Fitting a helical minibinder to a diguanylate cyclase

A phenylalanine on a beta strand marks this site on a diguanylate cyclase from Pseudoalteromonas espejiana. Aliphatic side chains lie beside it, with an acidic loop and a helix nearby. The structures and outcomes below are a computer model's predictions, not laboratory measurements.

Target, possibly a single domain: MECGDDLAIILIDIDHFKLFNDRYGHVEGDLCLYNVAQAIACTVSRTEDFVARYGGEEFVVLLPQTDKQGALFIAEHIQKAIEELQIPHADSFTGYLTLSMGINAINKDVECAQKDFIKAADSALYYSKRQGRNCLALS

Starting minibinder, 69 residues: DKRRFYLAQIKFLKRYGKKEGMDADEFLKQLKKVNYEKLTKKEILEEFIEVFLEFMEEKRKQEEEEKNQ

Predicted structure:
Amino acid sequence: MECGDDLAIILIDIDHFKLFNDRYGHVEGDLCLYNVAQAIACTVSRTEDFVARYGGEEFVVLLPQTDKQGALFIAEHIQKAIEELQIPHADSFTGYLTLSMGINAINKDVECAQKDFIKAADSALYYSKRQGRNCLALS
Amino acid sequence: DKRRFYLAQIKFLKRYGKKEGMDADEFLKQLKKVNYEKLTKKEILEEFIEVFLEFMEEKRKQEEEEKNQ
Repeated sequence: MECGDDLAIILIDIDHFKLFNDRYGHVEGDLCLYNVAQAIACTVSRTEDFVARYGGEEFVVLLPQTDKQGALFIAEHIQKAIEELQIPHADSFTGYLTLSMGINAINKDVECAQKDFIKAADSALYYSKRQGRNCLALS
Repeated sequence: DKRRFYLAQIKFLKRYGKKEGMDADEFLKQLKKVNYEKLTKKEILEEFIEVFLEFMEEKRKQEEEEKNQ
């Protein structure tokens, strides 16, 4: 069976973004959001992929026909793309802006898991933050 | 903000349907019935994913039927 029935989700938060705005101001914060959004969109470029900001510093990526390994690959590339931006963040442990990400994927046997699909990714995101941020976690 | 997120979902479903050669009209009707103003952002995402999974399943069924003909 191909990955054709798989659907993956990546939930993304910008680490310490309130602190970023507090230190650099909202104009710089808005530019940061734009640059992060562009980097994610450039990484996630297939026509069938969905990328959107769905909160103040929260992004969602939906990857049709993608399993957990494929989603992990994309999430790692998103992380590298953000690292390459080298956006300074003095209140970040690394000195640069970072992301935390939670990943989940389901296949054709997922009817009873629909509400759990997003929840698992959200739990993985929460876990990545508790591990120290600047990382990703699989559900 | 919720409105932009919701409209992005509508736009995506149209794009996905066109890319995959699928008629999205029934699924767009389902998504358009969602009263996003009364929902949280997570609930809006949940509603979208429910509709999209049904759309993916319909595509899978059509591909299986075409293979068997």

The binder's first helix covers that phenylalanine, target F50, while its third helix runs across target L7, L62 and I118. Mutations always refer to the binder, and each variant is built on, and compared with, the best design so far.

The first variant is Q9L+E50K. Q9 rests against target F50, and E50, in the third helix, against target Q114. The pair ranks better and becomes the best design so far. Both contacts persist, and binder F12 now also reaches target L62 and P64. Leucine plausibly suits an aromatic neighbor better than glutamine does, though the lysine may share the credit.

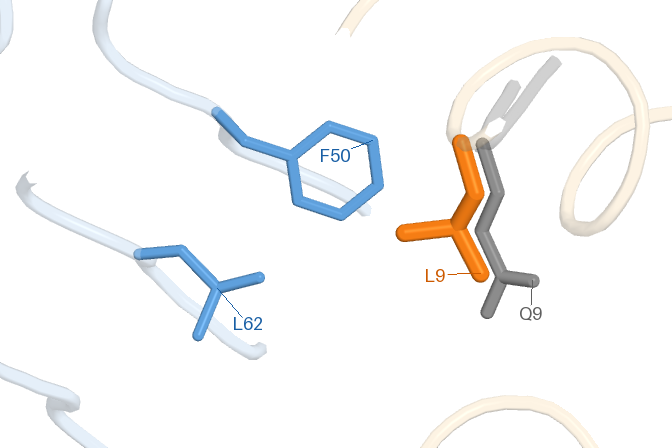
Q9L beside target F50 and L62, with the old side chain gray, the new one orange and target residues blue. These views use one predicted model apiece and draw its polar contacts as dashes; some don't hold up in repeat predictions, and the text doesn't count them.

In A8M+E47K, A8 touches target F50, while E47 has no lasting partner. The score is essentially unchanged, and neither mutation is kept. Methionine extends to target A52 without evident benefit, and K47 stays out of the interface.

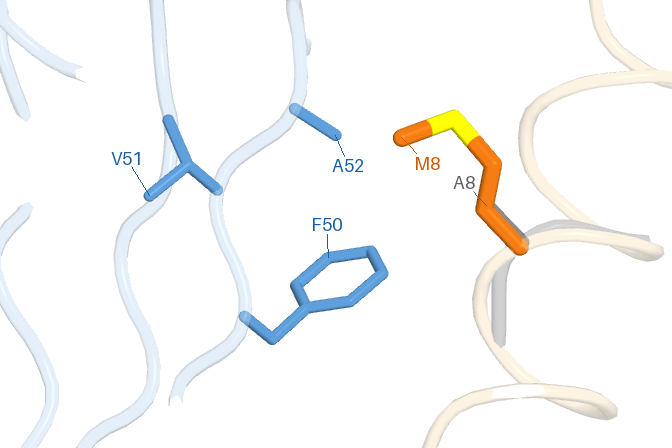
A8M with target F50, V51 and A52.

K41E+R60L alters two third-helix charges. K41 lies against target Y54 and hydrogen-bonds to the backbone of target R53, while R60 meets target K108. The pair is predicted to be tolerated but offers no advance. E41 retains only Y54, and L60 grazes target D5 and K108. Neither positive charge appears essential.

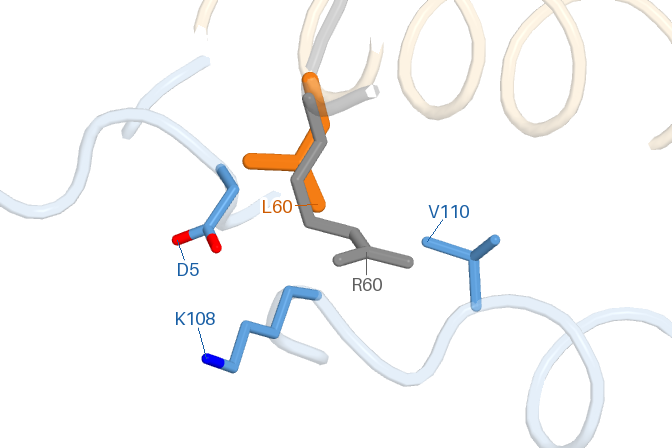
R60L near target D5, K108 and V110.

L9Y+K50R revisits the residues facing target F50 and Q114. It scores far below the best design so far. Both contacts survive, but binder F12 loses target L62. Tyrosine may be too bulky here, although arginine could also be responsible.

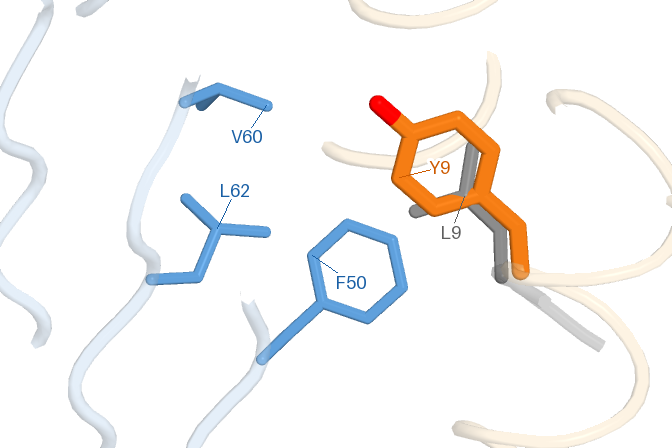
L9Y among target F50, V60 and L62.

E46V+K50Y changes the side facing the target helix, where E46 touches K115 and I118, and K50 touches Q114. The variant is inferior by the score. The new residues keep the same partners, so the contacts explain little, though valine's low helix propensity may contribute.

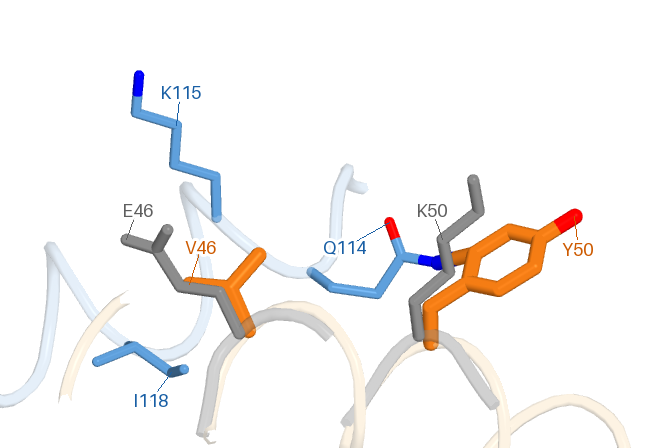
E46V+K50Y opposite target Q114, K115 and I118.

A8L+M56K replaces the alanine at target F50 and a methionine lying across target D5 and L7. It ranks worse. L8 keeps F50, whereas K56 hydrogen-bonds to the backbone of target G4 and leaves L7. The new bond may not repay the lost nonpolar contact.

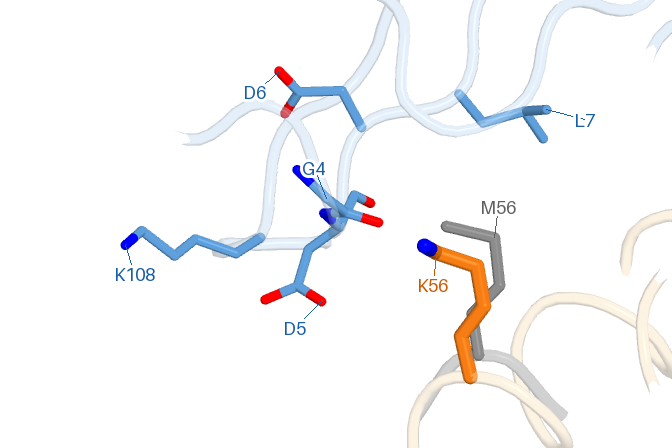
M56K near target G4, D5 and L7.

In K50W+F52G, the lysine adjoins target Q114 and the phenylalanine covers target L7 and P64. The combination is predicted to be highly damaging. W50 adds target K115, but G52 makes no lasting contact. Glycine is the likelier cause, since it uncovers a hydrophobic patch and tends to destabilize helices.

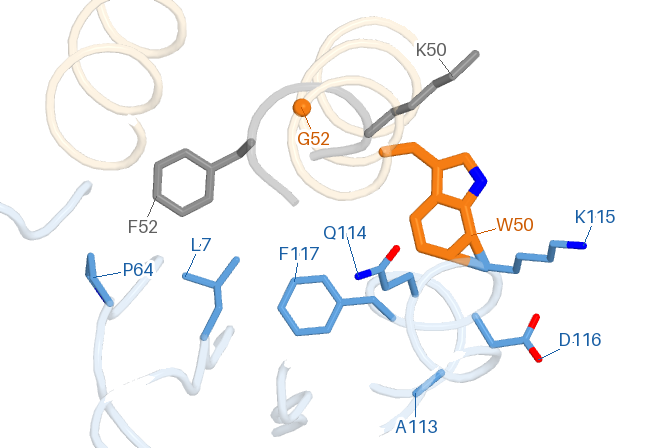
K50W+F52G with target L7, P64, Q114 and K115.

F52W+E57L changes the same ring over target L7 and P64, along with E57, which has no regular partner. It ranks about level and is set aside. Tryptophan keeps both contacts and L57 reaches target V110, suggesting that position 52 has room for a larger aromatic.

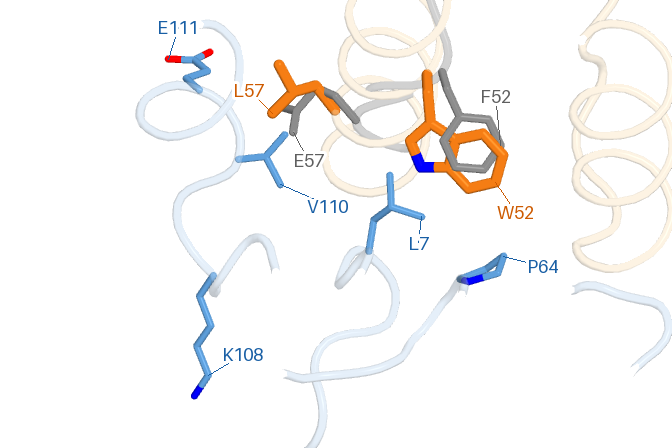
F52W+E57L with target L7, P64 and V110.

F12P+E57L pairs that same mutation at the uninvolved E57 with one in the first helix, where F12 spans target E48, D49, F50, L62 and P64. This variant is far inferior by the score. P12 retains only F50, and L57 finds no steady partner. Since E57L was tolerated before, suspicion falls on proline, which removes the ring and disrupts helical hydrogen bonding.

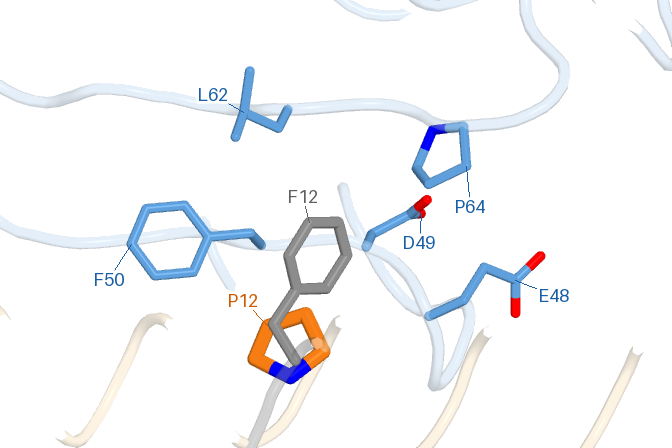
F12P against target E48, D49, F50, L62 and P64.

Next comes R15Y+E46R. R15 hydrogen-bonds to the backbone of target T47 and D49, and E46 lies against target K115 and I118. The variant ranks much worse. Y15 bonds to T47 but not D49, while R46 only brushes I118. Tyrosine probably cannot replace arginine's several hydrogen-bond donors, and a positive charge near K115 may add to the cost.

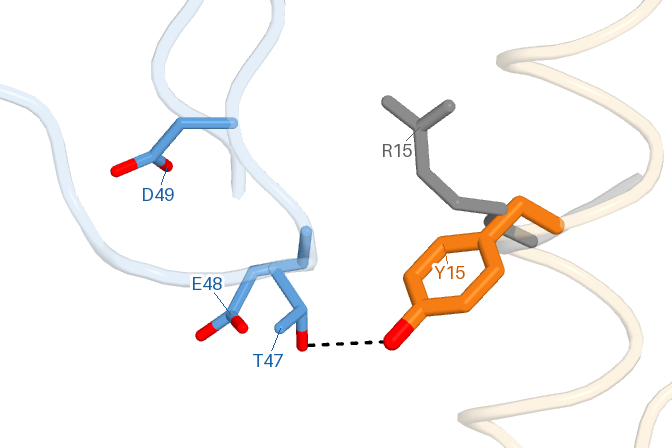
R15Y beside target T47, E48 and D49.

L9I+R60E alters the residues touching target F50 and K108, respectively. It scores below the best design so far. Isoleucine still meets F50, but binder F12 loses target L62 and P64, and E60 sits near the likewise negative target D5. Either altered packing or charge repulsion could account for the decline.

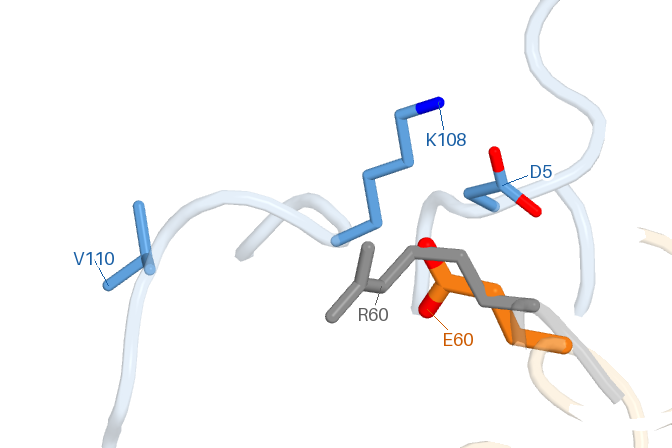
R60E near target D5, K108 and V110.

A8M+K19R changes the alanine at target F50 and a first-helix lysine resting against target E48. The ranking hardly moves, so neither is adopted. M8 again reaches target A52, and R19 forms a salt bridge with E48. Extra contacts need not improve a design, perhaps because exposed charges already interact well with water.

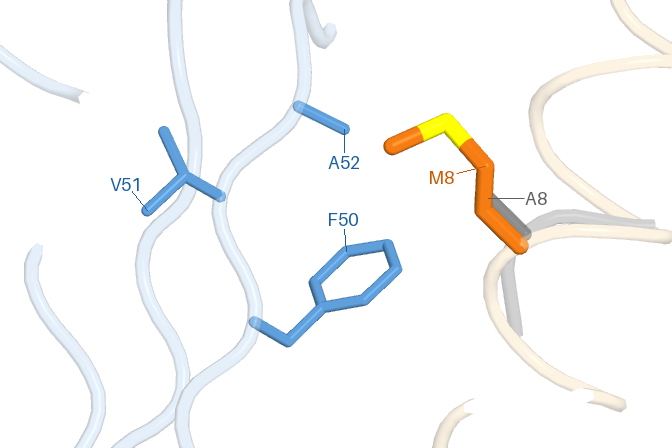
A8M next to target F50, V51 and A52.

K19Y+K41D replaces two lysines, one against target E48, the other touching target Y54 and bonded to the backbone of target R53. The variant is superior by the score, and both mutations are carried forward. Y19 lies across target T47 and E48. D41 keeps Y54 and hydrogen-bonds to the backbone of target G55, while binder R4 now bonds to the R53 backbone. The ring may cover the loop better, and the short aspartate may reach G55 where the earlier glutamate did not, but their contributions cannot be separated.

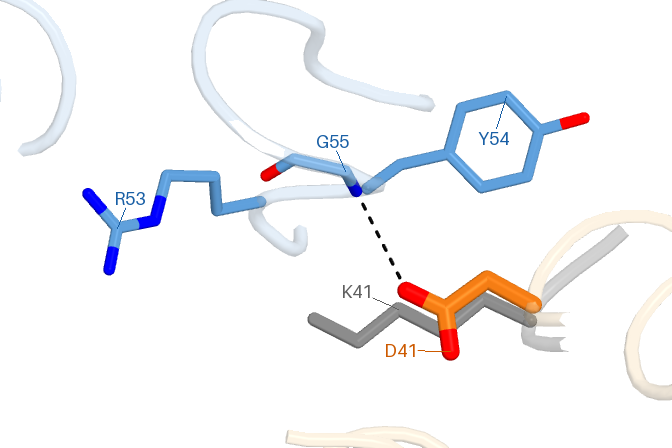
K41D with target R53, Y54 and G55.

L9A+L53F changes a leucine in each contacting helix: L9 at target F50, and L53 at target L7 and I106. It is predicted to be severely damaging. The model cannot place the binder reliably, so new contacts are unknown. Alanine might leave a gap, and phenylalanine might crowd its neighbors.

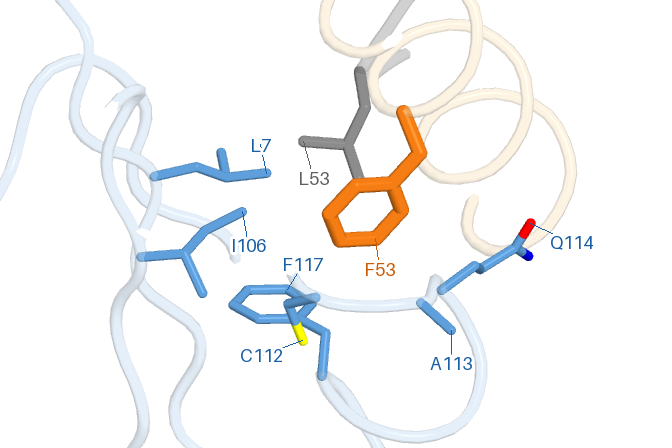
L53F with target L7, I106, Q114 and F117.

E20H+L53F combines the same mutation at target L7 and I106 with replacement of E20, which hydrogen-bonds to target Q65. It ranks worse, and the binder shifts position. F53 adds target Q114 and F117, and H20 moves to target D5 and K108, while binder A8 leaves target F50. The larger ring may fit only by displacing the binder.

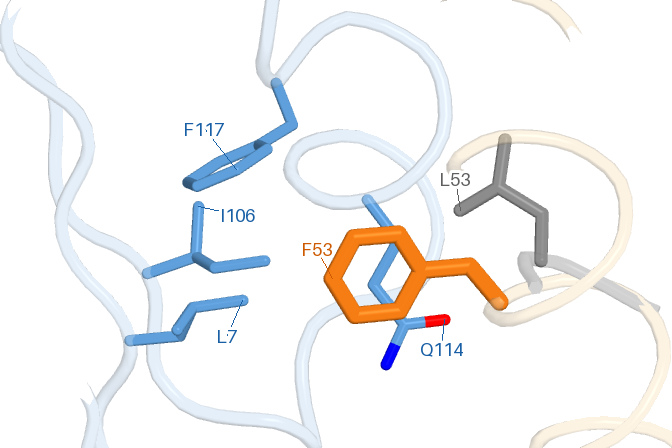
L53F near target L7, I106, Q114 and F117, with the old binder superimposed on the new pose.

In Y16I+F48Y, Y16 touches target E48 and P64 and hydrogen-bonds to target Q65, while binder F48 sits against target L62. The score falls far below that of the best design so far, and no dependable arrangement emerges. Isoleucine cannot make the hydrogen bond, and tyrosine may put a hydroxyl in nonpolar surroundings, but both explanations are conjecture.

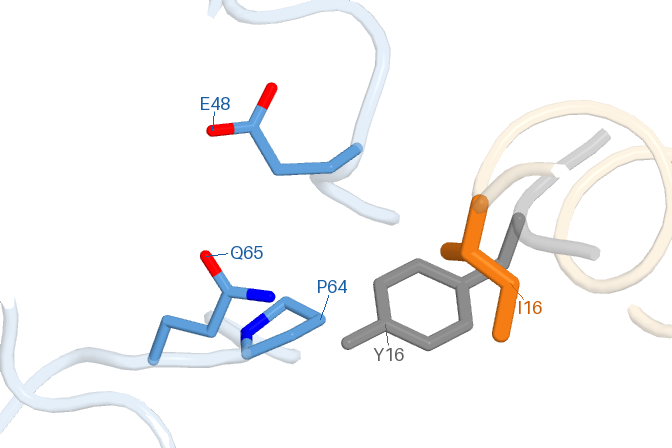
Y16I near target E48, P64 and Q65, with the variant overlaid on the earlier design's pose.

A8M+L53F enlarges the residues facing target F50 and the target L7 and I106 patch. It is greatly inferior by the score, with the binder's position left uncertain. A8M was tolerated twice in the earlier background, whereas every variant containing L53F has declined, which implicates the phenylalanine.

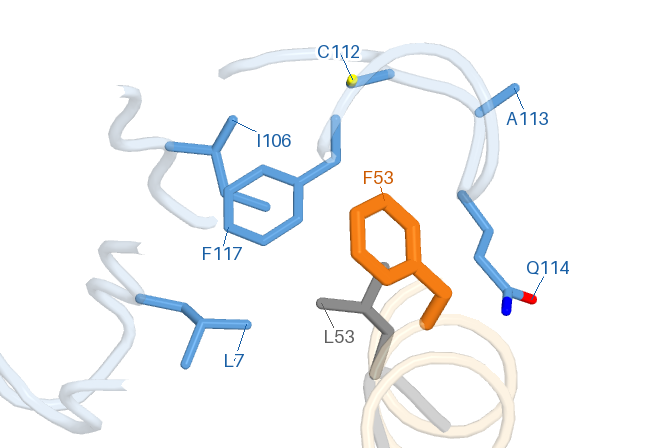
L53F amid target L7, I106, Q114 and F117.

Y19N+L45D replaces the tyrosine over target T47 and E48 and a third-helix leucine touching target Y54 and I118. The variant ranks far worse and yields no trustworthy complex. Burying aspartate among nonpolar groups would be costly, and asparagine would cover less of the loop.

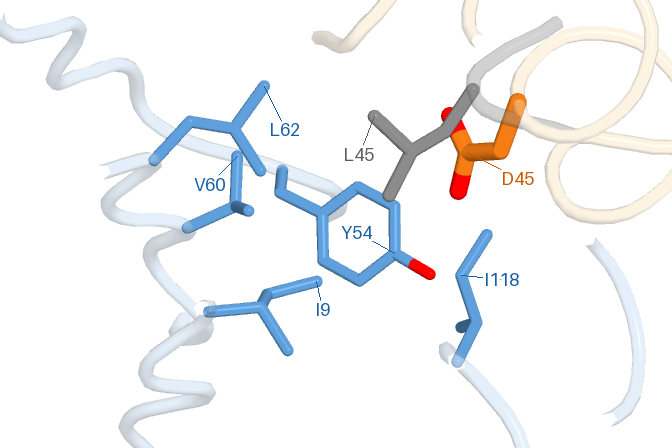
L45D near target Y54, V60 and I118, with the variant superimposed on the earlier design's pose.

L45T+I49E changes that leucine at target Y54 and I118 together with I49, which contacts target L62, Q114, F117 and I118. The predicted damage is large, and the model settles on no reliable placement. Polar side chains, especially a charged glutamate, probably lose hydration here without finding compensating partners.

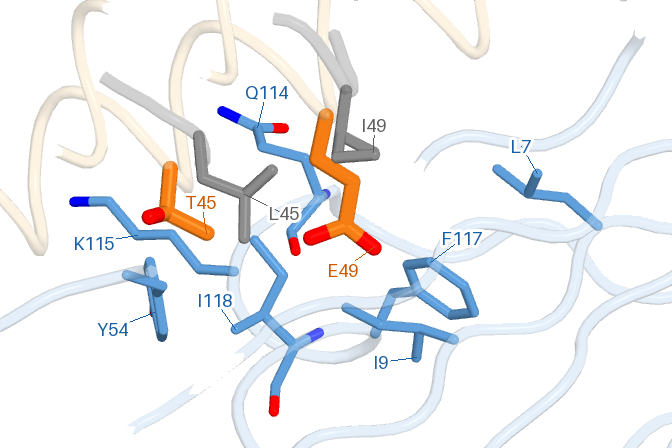
L45T+I49E near target Y54, F117 and I118, with the variant overlaid on the earlier design's pose.

The best design overall is Q9L+K19Y+K41D+E50K. It ranks far better than the starting design, and its interface is predicted with confidence.

Final sequence: DKRRFYLALIKFLKRYGKYEGMDADEFLKQLKKVNYEKLTDKEILEEFIKVFLEFMEEKRKQEEEEKNQ

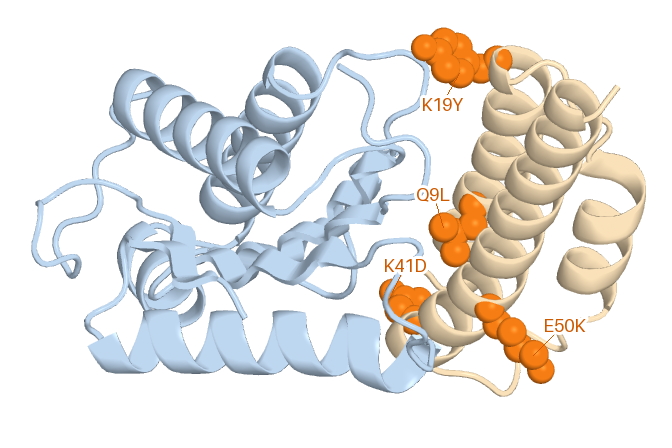
The final complex, with the target pale blue, the binder pale orange and side chains that differ from the start as orange spheres.

The predictions favor a closely fitted hydrophobic center with specific polar contacts around it, although paired mutations leave individual preferences inferred. Over target F50, the binder uses F5 and F12, a leucine at 9, and alanine at 8, where methionine can also fit. In the third helix they favor nonpolar L45, F48 and I49 against target Y54, L62, F117 and I118, an aromatic at 52 over target L7 and P64, and leucine at 53 and methionine at 56 beside L7.

At the rim, the favored binder has R15 bonding to the backbone of the target's acidic loop, Y19 lying over that loop, and Y16 and E20 reaching target Q65. Binder D41 meets the backbone of target G55, K42 pairs with target D122, and E46 and K50 face target K115 and Q114. The predictions argue against proline or glycine in place of the helical aromatics, polar residues at 45 and 49, phenylalanine at 53, and probably a negative charge near target D5.